Scientist: The target is molybdopterin oxidoreductase from Eubacteriales, possibly one domain of it: MEKQIICIQCPVGCSVTVKHDGQNIKGISGNKCSKGKFYVQSEFICSNRVLTSTVLCKTEKGILPLPVKTDGEIPLHLLRDAVTQLRKNTYTAPVKTGDKICSDILGTGIDVVATKDLL

The starting binder is: GEYIYGGILRLDKKEKTAYISIPKKLSKKEVIKIANKALKIIKKIIKKYPVKEVYIKSYSEENVLIIQEIFASVVMKKGITLLGEYRELN

Co-folded model of the target and the binder:
Amino acid sequence: MEKQIICIQCPVGCSVTVKHDGQNIKGISGNKCSKGKFYVQSEFICSNRVLTSTVLCKTEKGILPLPVKTDGEIPLHLLRDAVTQLRKNTYTAPVKTGDKICSDILGTGIDVVATKDLL
Amino acid sequence: GEYIYGGILRLDKKEKTAYISIPKKLSKKEVIKIANKALKIIKKIIKKYPVKEVYIKSYSEENVLIIQEIFASVVMKKGITLLGEYRELN
């Protein structure tokens, strides 16, 4: 199995390939330095992330971007699927920071909340 | 993929994804400066190449949200998915 992890240890921003069997790393390639290798090993072990995104929100001023985030961490491999699910809907103002936009995103037990007020 | 602004901005033409990577914790002022420059470059890229997604990775929520806010209107108008991630390790 292969997983791509972007290294943020330096401005190079290597896209590193991790070969694995689900729990154990079998190989790492695409890193340009040893710091990149170590960073990616750590990121593979801790595979949960907070997702942020923007969704469409209908307001009296028209359609505006509403910034949202997961209220907790979800599995890294679900991030794009979560965004796809969230973007199926257009939301409606008023919205306050912290308001629940979506409950239990993709069955993770984690909610998605607004990070900005929109009137 | 092609690096366009040092290691901060990378275009993956196959995935149609522009990756923005903030390699360390920076001040709010520094992140805003970087984000605005990256936005100018991405506006030029979009005119030339199809981009479906902007993907932001950083050490902190503050950095991701700042970049996301700066990009929000442009990506919305172009129908581009904006996705950010960080982990609460630090």

Colleague: All structures and binding effects here are computed predictions, not measurements.

Scientist: Does the E15D+E69M+M76V variant bind more tightly than the starting binder?

Colleague: No, predicted binding is weaker. In binder helix 2, M69 trades a salt bridge with target K116 for packing against P67 and K116. The shorter V76 keeps target P65 but loses L56 and L64. Either loss could matter, while loop position 15 still only grazes target R80.

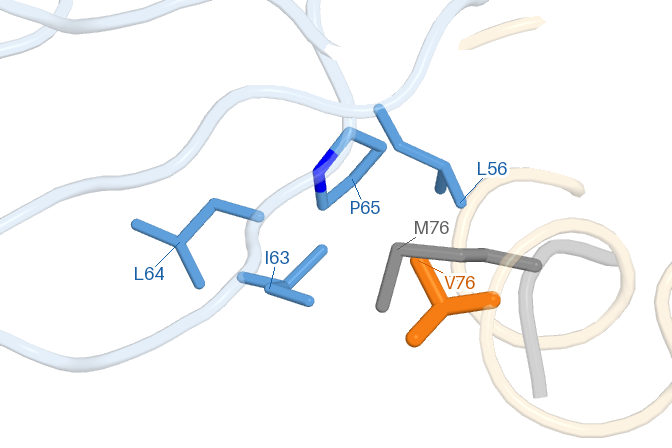
M76V near target L56, L64 and P65, with the old side chain gray, the new one orange and target residues blue. Only one of the repeated predictions is pictured each time, with dashes for its possible hydrogen bonds; the text goes by what most predictions agree on, which may be fewer bonds.

Scientist: Does I8L+I22V hurt or help?

Colleague: Neither, by prediction. Binder L8, in strand 2, settles against target P11, while loop position 22 still only brushes target I8. The parent sequence stays.

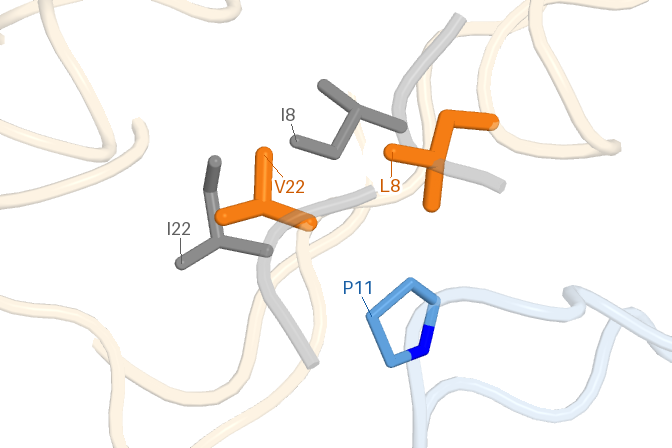
I8L+I22V with target P11.

Scientist: Is N63E+V64S an upgrade?

Colleague: Yes, a predicted upgrade, and it becomes the parent sequence. In binder helix 2, S64 keeps valine's contact with target T52, and its hydroxyl adds a hydrogen bond. Binder Q68 also gains one to target T54. These bonds may explain the gain, though E63 could contribute despite having no stable contact.

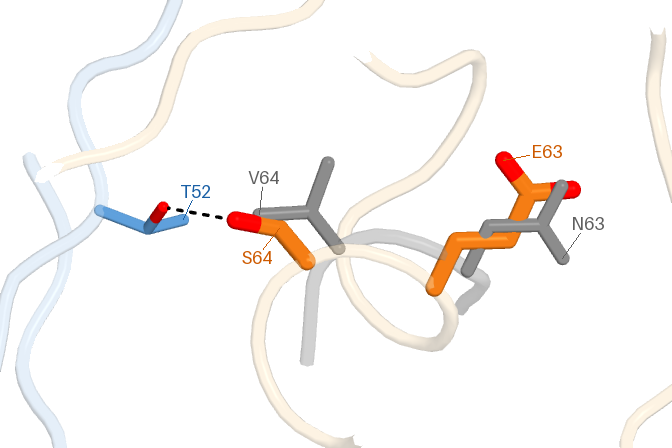
N63E+V64S with target T52.

Scientist: Does E61D+E85L tighten binding?

Colleague: No, predicted binding is far weaker. D61 in helix 2 keeps the salt bridge to target K69 but loses the packing. L85 in strand 5 still lies against target R49 and L79, but cannot pair with the arginine's charge, a plausible cost.

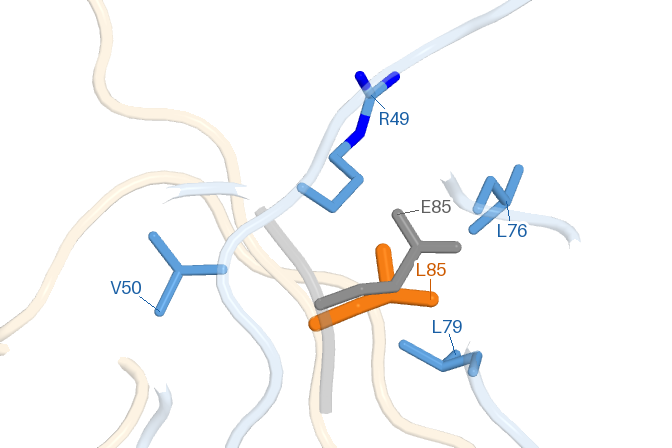
E85L near target R49 and L79, with the old binder overlaid on the new pose.

Scientist: Does Q68M+A72F+E88D help or hurt?

Colleague: It hurts predicted binding. In helix 2, M68 replaces hydrogen bonds to target T52 and T54 with packing alone, which seems a poor trade beside two threonines. F72 meets target P65 as alanine did, and loop residue D88 loses packing with target V50 and E73.

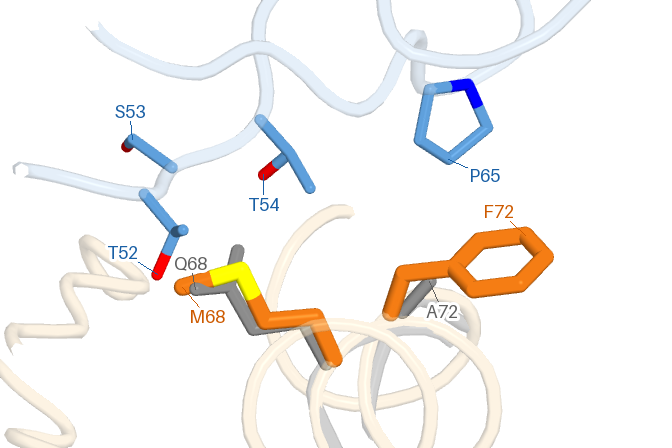
Q68M+A72F near target T52, T54 and P65, with the old binder overlaid on the new pose.

Scientist: Is E53F+E61R+E85L an upgrade?

Colleague: No, a large predicted downgrade. The edits, in strand 4, helix 2 and strand 5, remove salt bridges to target R80, K69 and R49 respectively. These basic residues appear to favor acidic partners, though the three costs can't be separated.

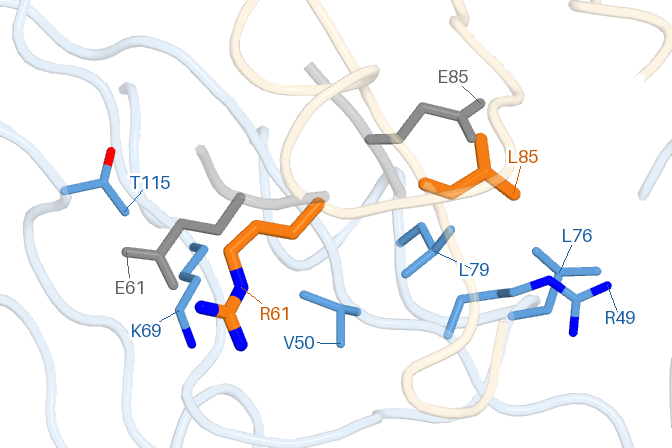
E61R+E85L near target R49, K69 and L79.

Scientist: Does Q68E+T81D+L83F bind more tightly than the parent sequence?

Colleague: No, predicted binding is essentially unchanged, so it isn't kept. E68 preserves the hydrogen bonds to target T52 and T54. In strand 5, D81 gains a salt bridge with target R87, and F83 swaps target L79 for S53. Binder S64 loses its hydrogen bond, so gains and losses may cancel.

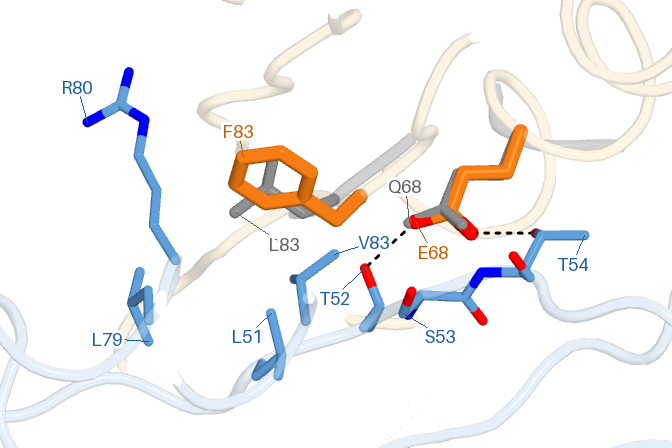
Q68E+L83F near target L51, T52, T54 and V83.

Scientist: Does E53D+Y86M hurt or help?

Colleague: It hurts badly in the prediction. D53 keeps the salt bridge to target R80 without the packing. M86 in strand 5 holds the backbone pairing with target V50 but loses the ring's contact with T52. Binder L83 also loses target L51 and L79, suggesting a generally looser fit.

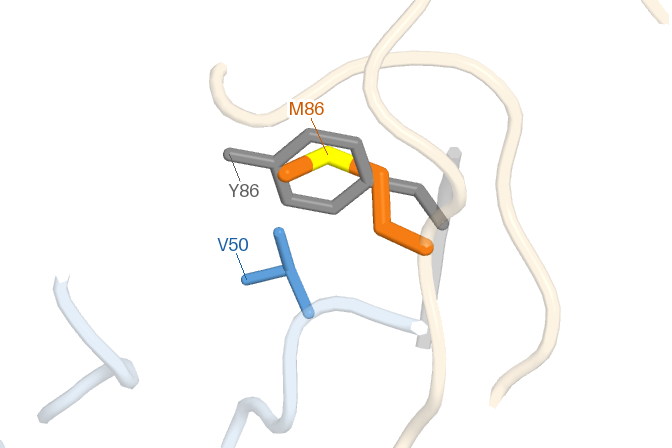
Y86M near target V50, with the old binder overlaid on the new pose.

Scientist: Is Y19E+S64R+Y86S an upgrade?

Colleague: No, a steep computed downgrade. E19 in strand 3 loses the hydrogen bond to target R80, and R64 loses the one to target T52. The small S86 gives up both tyrosine's packing and the backbone pairing with target V50. All three could contribute.

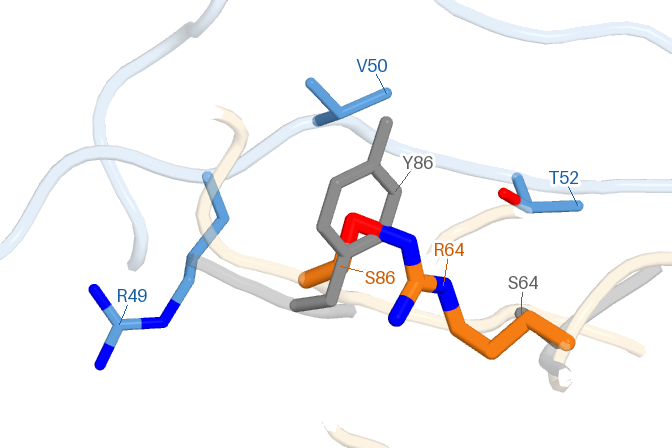
S64R+Y86S near target R49, V50 and T52, with the old binder overlaid on the new pose.

Scientist: Does E53K+L82I bind more tightly?

Colleague: No, modelled binding is weaker. K53 puts a positive charge beside target R80, probably turning attraction into repulsion. In strand 5, I82 retains its backbone hydrogen bond to target S53 but no longer rests against T54.

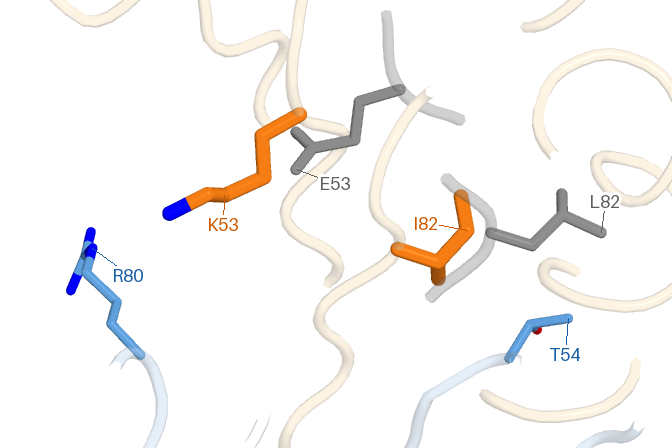
E53K+L82I near target T54 and R80.

Scientist: Does V75A+M76A+E85N help or hurt?

Colleague: It is predicted to hurt. In helix 2, position 75 has no stable contact either way, while A76 scarcely reaches target L56 and P65, which methionine covered. N85 replaces the salt bridge to target R49 with a hydrogen bond, perhaps an inadequate substitute.

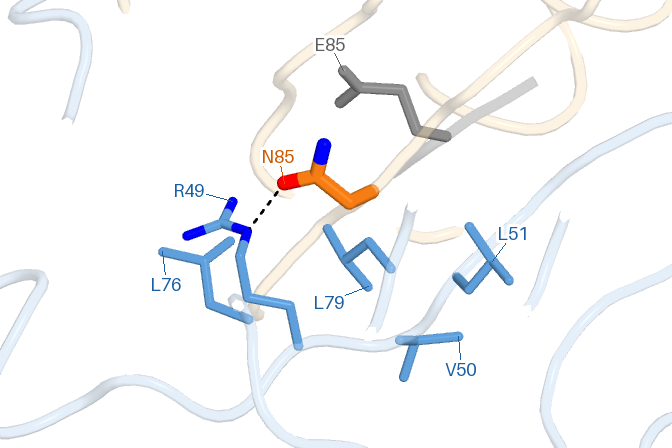
E85N near target R49 and L79.

Scientist: Is K57Y+E85D an upgrade?

Colleague: No, a predicted downgrade. Binder position 57, in strand 4, has no lasting contact before or after, and D85 keeps glutamate's partners, so their contacts don't explain it. The pose shifts, however, separating binder L65 from target T52 and binder L83 from target L79.

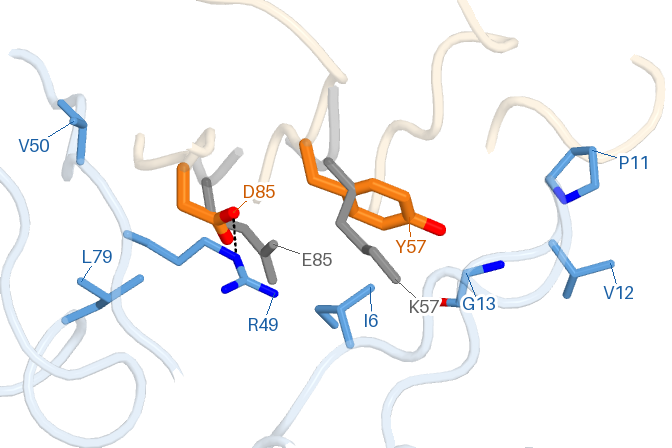
K57Y+E85D with target I6, R49 and L79, with the old binder overlaid on the new pose.

Scientist: Does L65F+L83M+E88A bind more tightly?

Colleague: Yes, predicted binding is tighter, and this becomes the parent sequence. In helix 2, the larger F65 keeps target T52 and T115 and adds P67 and V68. M83 retains leucine's partners, target L51, L79, R80 and V83. A88 removes a negative charge beside target E73 while keeping its backbone hydrogen bond. Broader packing and less repulsion are both plausible causes.

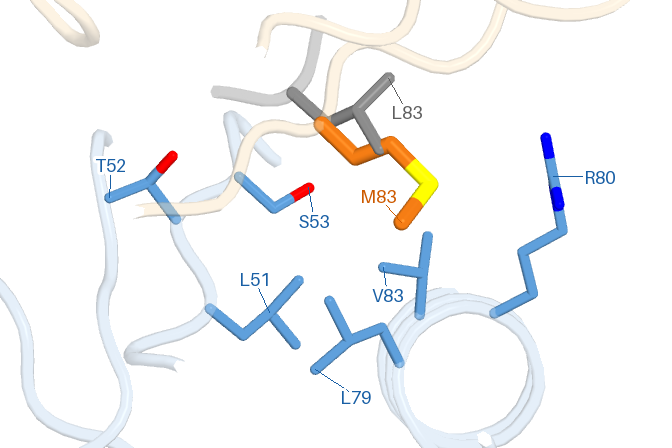
L83M among target L51, L79, R80 and V83.

Scientist: Does F65M+Q68E+A88F hurt or help?

Colleague: It hurts predicted binding greatly. M65 retains only target T115 of the ring's partners. E68 keeps its hydrogen bonds, and F88 adds contact with target V50. The lost ring is a likely contributor, though binder S64 also loses its hydrogen bond, as in the earlier variant containing Q68E.

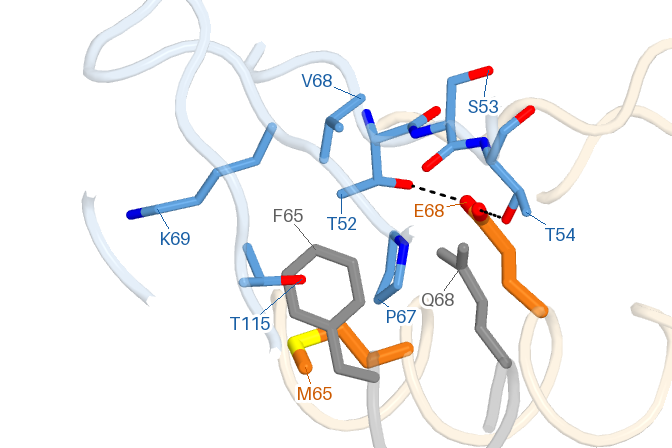
F65M+Q68E near target T52, T54, P67, V68 and T115.

Scientist: Is E61Q+Y86W an upgrade?

Colleague: No, a large modelled downgrade. Neutral Q61 touches target K69 without the salt bridge. W86 holds target V50 but loses T52, as methionine and serine did there, which suggests that a bigger ring doesn't reproduce tyrosine's fit.

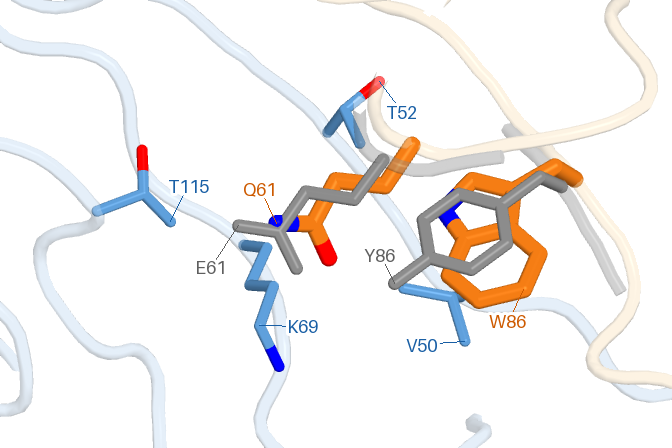
E61Q+Y86W near target V50, T52 and K69.

Scientist: Does F65L+E85F tighten binding?

Colleague: No, binding is expected to be far weaker. L65 loses target T52, P67 and V68. F85 gains contact with target L76 but forfeits the salt bridge to R49, and the added packing apparently can't offset these losses.

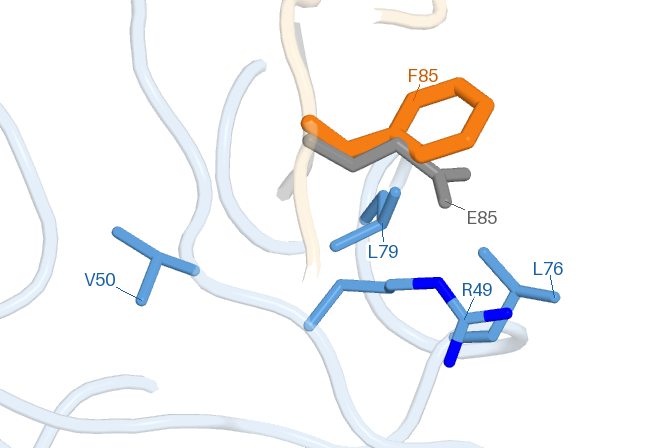
E85F near target R49, L76 and L79.

Scientist: Does T17D+Q68D help or hurt?

Colleague: It hurts sharply, by prediction. Position 17 in strand 3 goes from grazing target R80 to no stable contact. D68 still bonds to target T52 but seems too short for T54. Binder E15, Y19 and E53 also lose interactions with target R80.

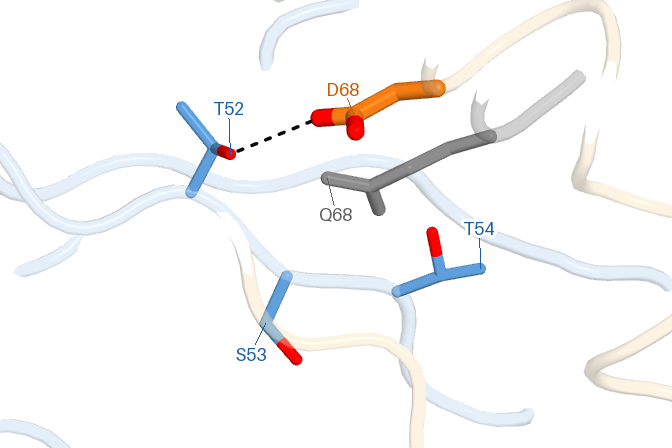
Q68D near target T52, S53 and T54.

Scientist: Is T81W+R87M an upgrade?

Colleague: No, a large predicted downgrade. W81 spreads over target T54, V55 and L56 but loses the hydrogen bond to the target's R87. In the binder's loop, M87 loses the salt bridge to target E43. Contacts with target R80 fall away too, so lost polar pairings may outweigh the new packing.

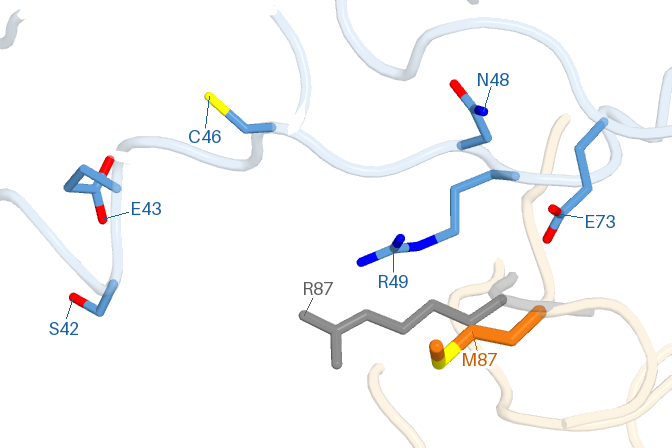
Binder R87M near target E43 and R49.

Scientist: Which design comes out best?

Colleague: The one carrying N63E+V64S+L65F+L83M+E88A. It is predicted to bind far better than the start, with a confidently modelled interface.

Its sequence is: GEYIYGGILRLDKKEKTAYISIPKKLSKKEVIKIANKALKIIKKIIKKYPVKEVYIKSYSEEESFIIQEIFASVVMKKGITLMGEYRALN

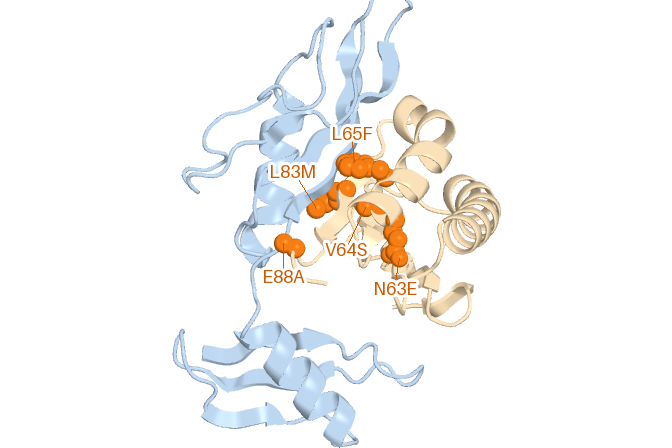
The final complex, with the target pale blue, the binder pale orange and side chains that differ from the start as orange spheres.

Scientist: What does this target want from a binder?

Colleague: The predictions favor a strand paired with the target's own, with binder L82, G84 and Y86 bonding backbone to backbone with target T54, T52 and V50. Along it, they favor tyrosine at 86 and a hydrophobic side chain such as methionine at 83.

On binder helix 2, they favor a small hydroxyl at 64, an aromatic ring at 65, hydrogen bonding with glutamine's reach at 68, and a long nonpolar side chain at 76. Around that core, binder E53, E61 and E85 pair with target R80, K69 and R49, and binder R87 pairs with target E43. A small neutral residue seems to suit binder position 88, beside target E73.

Because the edits come in groups, each preference is an inference. Taken together, the predictions argue against neutralizing, reversing or shortening those glutamates, replacing the rings at 65 and 86, or giving up polar pairings for hydrophobic bulk.